Nanobody variants against a streptococcal winged helix-turn-helix regulator

The target was a winged helix-turn-helix transcriptional regulator from Streptococcus.

Target sequence: MSVKQLHCQLKRLKTDFDLFASQLARTHDVEHLAGPQGQTLGYLYHHQDEEIFVKDIMREIGISKSVASSLMKRMEKNGFIALVASQKDKRYKQVVLTDLGLLKAEKLKTFFQVLHQNLLTGISQEDLAVAMKVMTQIHHNIQERNRNE

Starting nanobody, numbered sequentially along the chain: QVQLQESGGGLVQAGGSLTLSCAVSGLISSVKVVGWFRQAPGKEREFVAAILVKEGFAYYTDSVKGRFTISRDNAKNTVFLQMNSLKPEDTAVYYCAAALDLGRPISRYESAYDYWGQGTQVTVSS

Predicted structure:
Amino acid sequence: MSVKQLHCQLKRLKTDFDLFASQLARTHDVEHLAGPQGQTLGYLYHHQDEEIFVKDIMREIGISKSVASSLMKRMEKNGFIALVASQKDKRYKQVVLTDLGLLKAEKLKTFFQVLHQNLLTGISQEDLAVAMKVMTQIHHNIQERNRNE
Amino acid sequence: QVQLQESGGGLVQAGGSLTLSCAVSGLISSVKVVGWFRQAPGKEREFVAAILVKEGFAYYTDSVKGRFTISRDNAKNTVFLQMNSLKPEDTAVYYCAAALDLGRPISRYESAYDYWGQGTQVTVSS
């Protein structure tokens, strides 16, 4: 298999995945939540027992401070989150889910469960682990070349 | 204005079941969340369950998950709390409450609720 063939297969897979995921998201009422908003909802959903700050979200989803600021404003406008004074230090505000945010996080969880089932049918855990290892190594090789240039 | 009336409280043996009702009247179209709270003698009032009335989405405090179910009948403007496998620790006055806004932090906090009922006593005997 050539590198050109691998590149073409990755492009085709991404295109087909994006179409499938978009249609599934509409069915599950999570349209437009595949990006940073959805990542933030999932993170908050799984960490409801602790105080989460904007810096934690920045680190978790890998975004800059300016992008995070815009994201928080958009999510607050959409009614998914609220900024609330920290119990431990009232100078800081933690990010918490609203009732609407919690509802959307639950729907998003179901969406990912269905997505997982449809994508991994017929794939053993061993084969999936090998595939993930290969993809991780390829990503690392590309990143090493970018740093050295 | 919104008024809330609880009913269905009473005495029940441990392991038994009871259904509480919260009838909602007045400006009912503005109600977005109905919650149940309880207060045992000598304790602070604590969250039990809430439901988003339009969406039907419900959530619960950990100690009642799997035993209690909150539901709604929008045609009757009534919210129910089905309580199964009751324990003496569930003995309390149960209050329903209504919130007019979804954009607040999760409605497990009393401060999220605008209107409150009078309460109904639930007593679970050993």

All structures and binding changes reported here are computed predictions, not measurements.

1. The CDR3 edit I106S was predicted to be neutral, and the starting design remained the current lead. Serine kept the backbone hydrogen bond to target L97 but gave up the isoleucine's packing against target T98 and L102, while binder L52 lost contact with target L103. The bulk of this side chain therefore appeared dispensable.

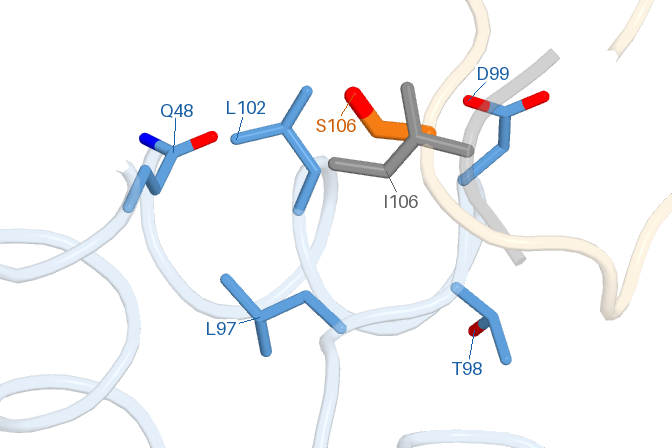
Binder edit I106S near target L97, T98 and L102, with the old side chain gray, the new one orange and target residues blue. Here and below, any dashes link polar atoms that lie close in one sampled model; the description keeps to bonds found in a majority of the models.

2. With V33I in CDR1 and Y59I in CDR2, predicted binding was weaker. Binder V33 had only grazed target D99, whereas Y59 had hydrogen-bonded to it and packed against target D99 and L102. The candidate could not be placed reliably on the target. Isoleucine cannot supply the tyrosine's hydrogen bond, a plausible cause, although the edits were not separated.

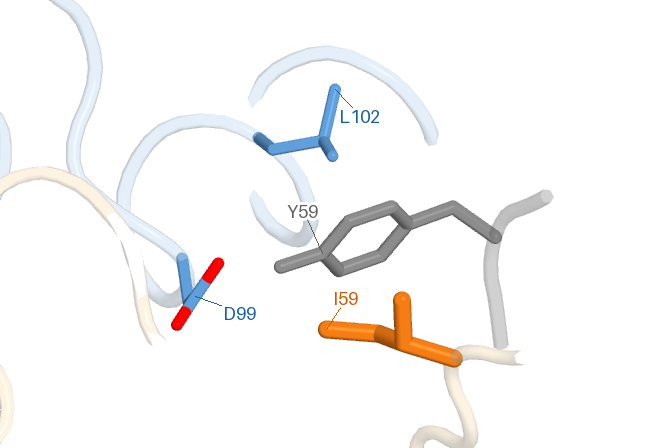
Binder edit Y59I beside target D99 and L102.

3. The CDR2 pair E55D and Y59A was predicted to be deleterious, and the binding arrangement became uncertain. Aspartate kept the charge of binder E55 but shortened a side chain that had rested against target L103. Alanine removed both the ring and the hydroxyl that Y59 presented to target D99 and L102. Either change could have contributed.

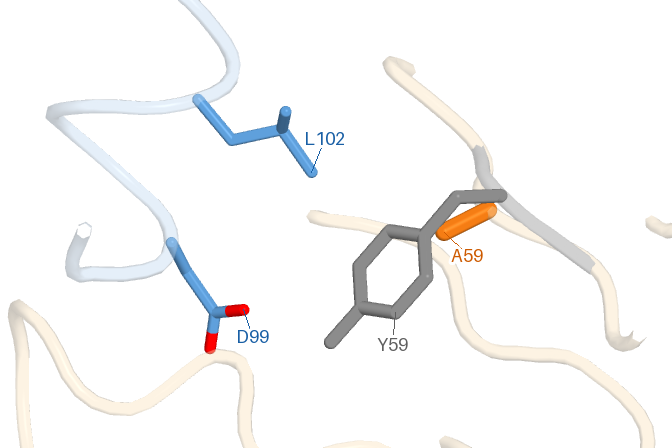
Binder edit Y59A, laid onto the earlier design's pose, with target D99 and L102.

4. R104G, in CDR3, left predicted binding about the same and was not kept. The arginine had only brushed target T98 and D99, and glycine retained a marginal contact with T98. Binder P105 lost its packing on target A82 and V96, and binder L52 lost its packing on target L103, at no evident cost in this design.

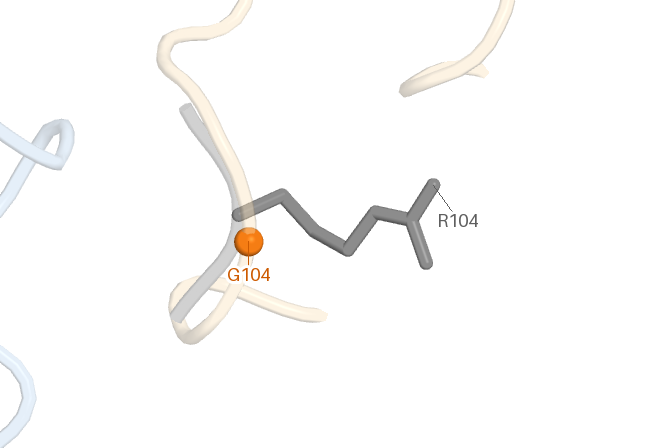
Binder edit R104G, with no target residue close enough to be drawn.

5. Predicted binding was stronger with the CDR3 edit G103R, and this candidate became the current lead. Glycine had scarcely reached target T98. Arginine hydrogen-bonded to the backbone of target N78 and packed against target G79 and L100. Its long side chain probably helped by covering surface that glycine could not reach, and replacing glycine may also have stiffened the loop.

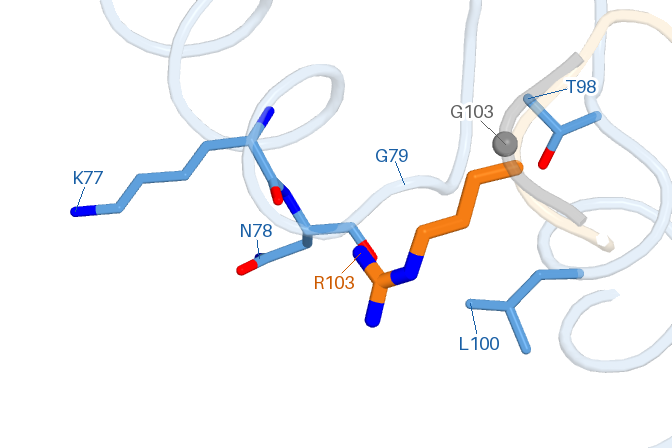
Binder edit G103R among target K77, N78, G79, T98 and L100.

6. R104D was predicted to be deleterious. In the current lead, binder R104 formed a backbone hydrogen bond with target D99. Aspartate preserved that bond, but binder I106 lost its packing on target T98. Since glycine had been tolerated earlier, the cost may have come from adding negative charge near the acidic target D99, although the contacts did not establish this.

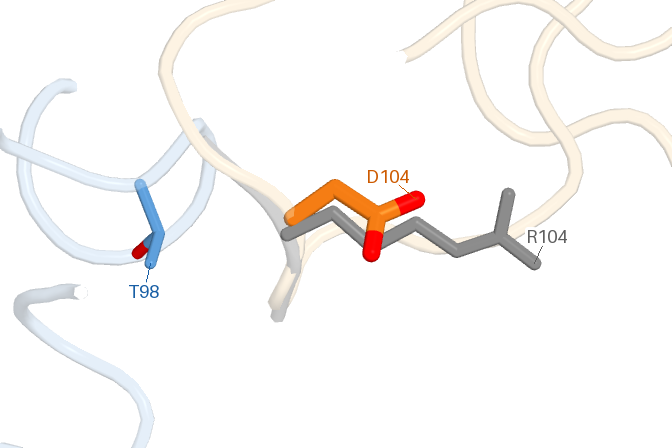
Binder edit R104D near target T98.

7. Combining E55L in CDR2 with L102Q in CDR3 made predicted binding much weaker, leaving no dependable model of the complex. Binder E55 had packed on target L103. Binder L102 had packed on target D99 and L100 and formed backbone hydrogen bonds with both. A polar glutamine may have suited the greasy target L100 poorly, but its effect could not be distinguished from that of E55L.

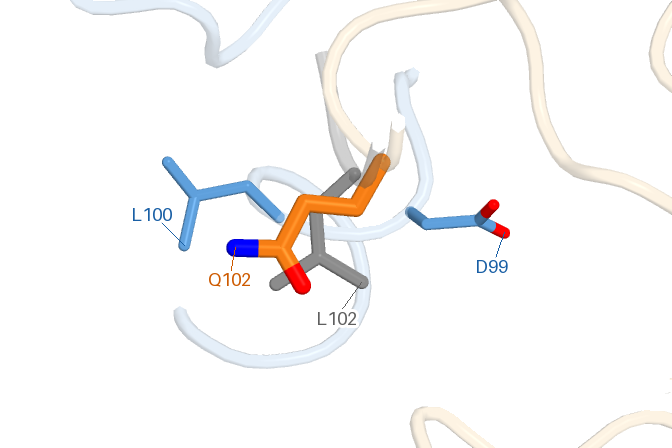
Binder edit L102Q beside target D99 and L100.

8. The CDR2 edits L52A and F57L were together predicted to be strongly deleterious. Binder L52 had lain against target D99 and L103, and F57 had covered target L102, L103 and E106 along the same helix. The candidate had no well-defined position on the target. Both replacements were hydrophobic but smaller, which suggested that this patch needed bulk from one or both positions.

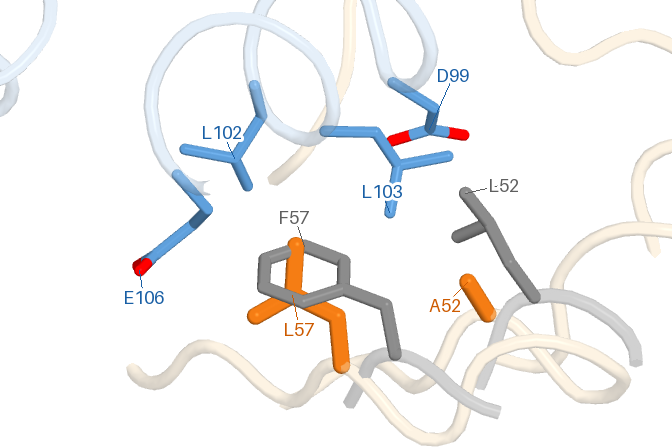
Binder edits F57L and L52A with target D99, L102, L103 and E106.

9. Predicted binding was much weaker for E55N with Y59T, both in CDR2, and the candidate's placement was unresolved. Asparagine shortened and neutralized the side chain that had touched target L103. Threonine retained a hydroxyl, but probably held it too close to the backbone to reach target D99, and it had no ring to lay against target L102. The separate effects were unknown.

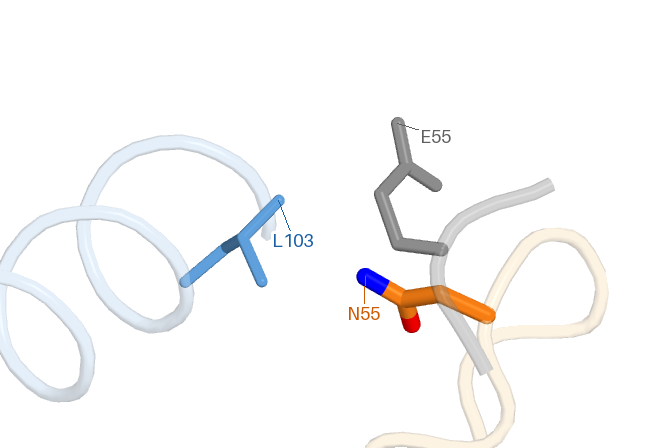
Binder edit E55N next to target L103.

10. The CDR3 edit L102I was predicted to be beneficial and was carried into the current lead alongside G103R. Isoleucine kept the backbone hydrogen bonds to target D99 and L100 and the packing on L100. It no longer packed on D99, and binder I106 lost its packing on target T98. These contacts did not explain the gain, though branching close to the backbone may have steadied the hydrogen-bonded loop.

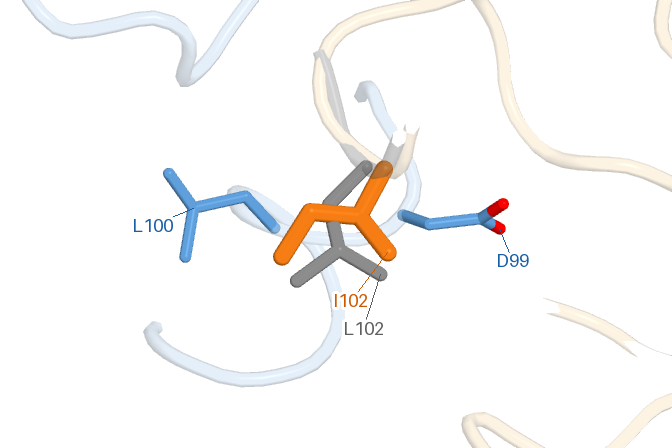
Binder edit L102I beside target D99 and L100.

11. With Y59F alone, in CDR2, predicted binding was much weaker, and no reliable complex emerged. Phenylalanine kept the ring that had packed against target D99 and L102 and lacked only the hydroxyl. This pointed to the hydrogen bond with target D99 as a key interaction, consistent with the losses in the earlier candidates that had replaced this tyrosine.

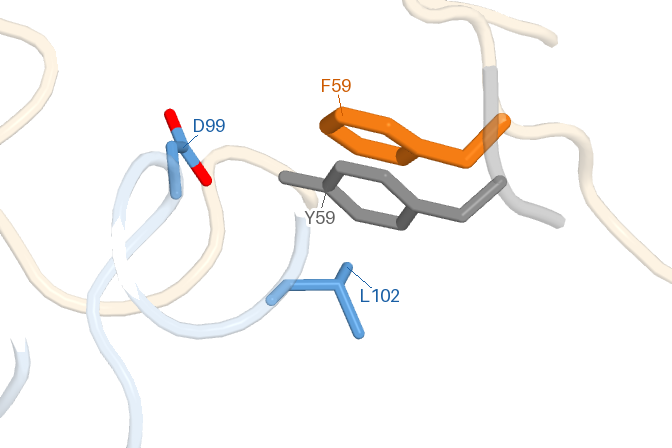
Binder edit Y59F beside target D99 and L102.

12. The CDR3 pair Y109M and Y113A gave stronger predicted binding, and both edits joined the current lead. Binder Y109 had only skimmed target Q87, whereas methionine packed on target V84, and binder R108 gained packing on target V96. Position 113 made no persistent target contact before or after. Meanwhile, binder R103 lost its hydrogen bond to target N78 and its packing on target L100, and binder I106 lost its backbone bond to target L97. The loop appeared to have shifted toward the nonpolar strand surface, which would suit a flexible methionine, but neither edit could be credited alone.

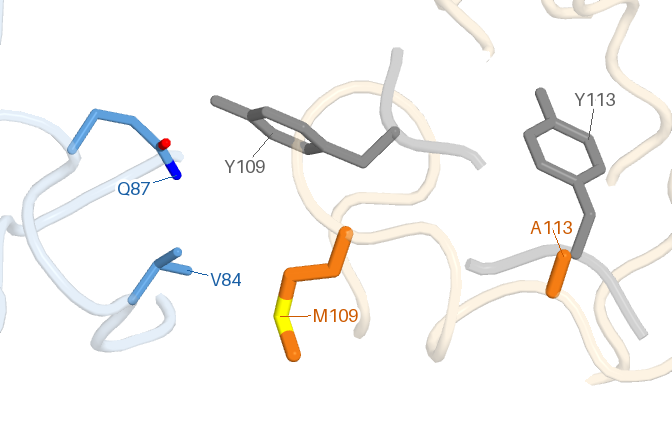
Binder edits Y109M and Y113A, with target V84 and Q87.

13. I106L, in CDR3, was predicted to be neutral and was not adopted. In the current lead the isoleucine packed on target D99, while leucine made only a glancing contact there. As with the earlier serine, reduced packing at this position had little apparent consequence.

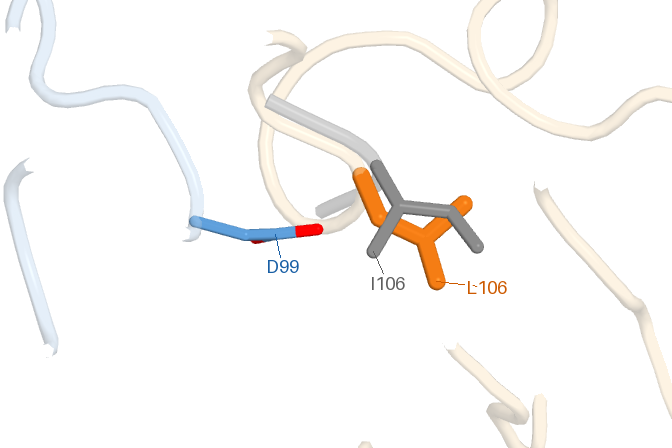
Binder edit I106L near target D99.

14. Predicted binding was essentially unchanged by the CDR3 edit P105R, so the current lead stood. Proline had packed on target A82 and V96. Arginine packed along target V96 through D99, hydrogen-bonded to target Q48 and the L97 backbone, and formed a salt bridge with D99. Binder M109 gained contact with target A82, but binder D62 came close to the like-charged target D49. That repulsion, or the loss of proline's rigidity, may have offset the added interactions.

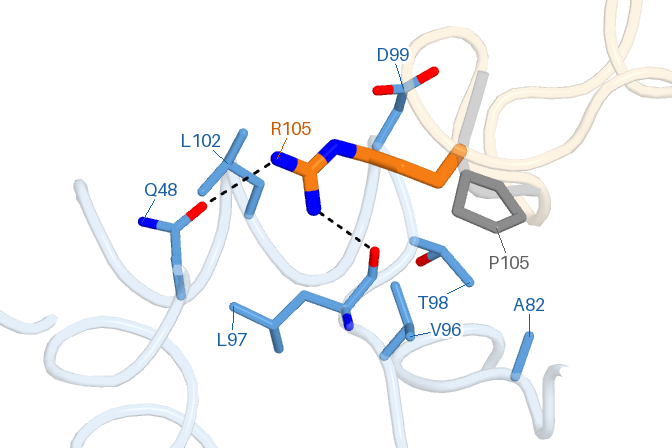
Binder edit P105R among target Q48, A82, V96, L97, T98, D99 and L102.

15. I102L with R104G, both in CDR3, was predicted to be strongly deleterious, and the candidate lacked a trustworthy docked structure. Binder I102 had packed on target L100 and formed backbone hydrogen bonds with target D99 and L100, while R104 had bonded to the D99 backbone. The first edit reversed an earlier gain. The second had been neutral before G103R, when position 104 hardly met the target, but glycine may now have loosened a bonded segment. Their shares of the loss were not resolved.

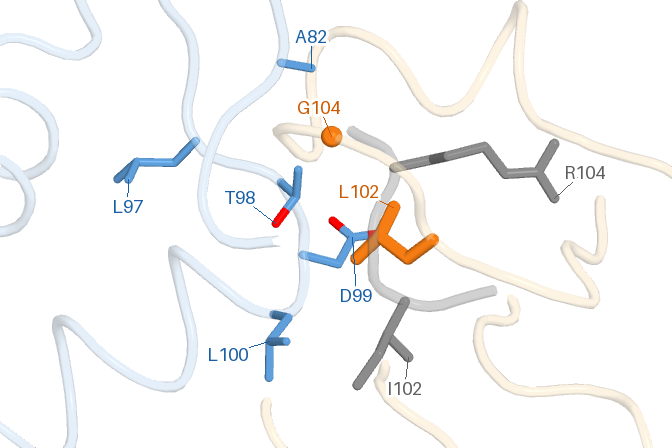
Binder edits I102L and R104G, laid onto the earlier design's pose, with target A82, L97, T98, D99 and L100.

The best design overall was candidate 12, carrying L102I, G103R, Y109M and Y113A. Its modelled interface was confident, and its predicted binding was much stronger than that of the starting nanobody.

Final sequence: QVQLQESGGGLVQAGGSLTLSCAVSGLISSVKVVGWFRQAPGKEREFVAAILVKEGFAYYTDSVKGRFTISRDNAKNTVFLQMNSLKPEDTAVYYCAAALDIRRPISRMESAADYWGQGTQVTVSS

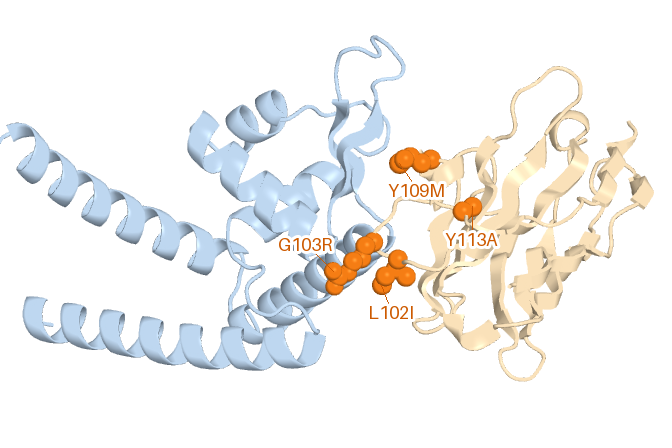
The final complex, with the target pale blue, the binder pale orange and side chains that differ from the start shown as orange spheres.

The predictions favored a binder built around target D99 and its helix. The clearest preference was for tyrosine at binder position 59, with its hydroxyl bonded to D99. Bulky hydrophobic residues at binder positions 52 and 57 covered target L102 and L103, with binder E55 alongside, although these positions were only changed in paired edits.

In CDR3, the predictions favored isoleucine at 102 against target L100, arginine at 103 against target G79, and backbone hydrogen bonds from positions 102 and 104 to target D99. Binder P105, R108 and M109 covered the strand residues A82, V96 and V84 of the target, and R108 also hydrogen-bonded to target Q94. Methionine at 109 was favored together with alanine at 113. Binder position 106 tolerated serine or leucine, and 105 tolerated arginine, all without predicted gain. The changes to avoid were replacing Y59, shrinking L52 and F57 together, placing aspartate at 104, and combining leucine at 102 with glycine at 104 in the remodelled loop.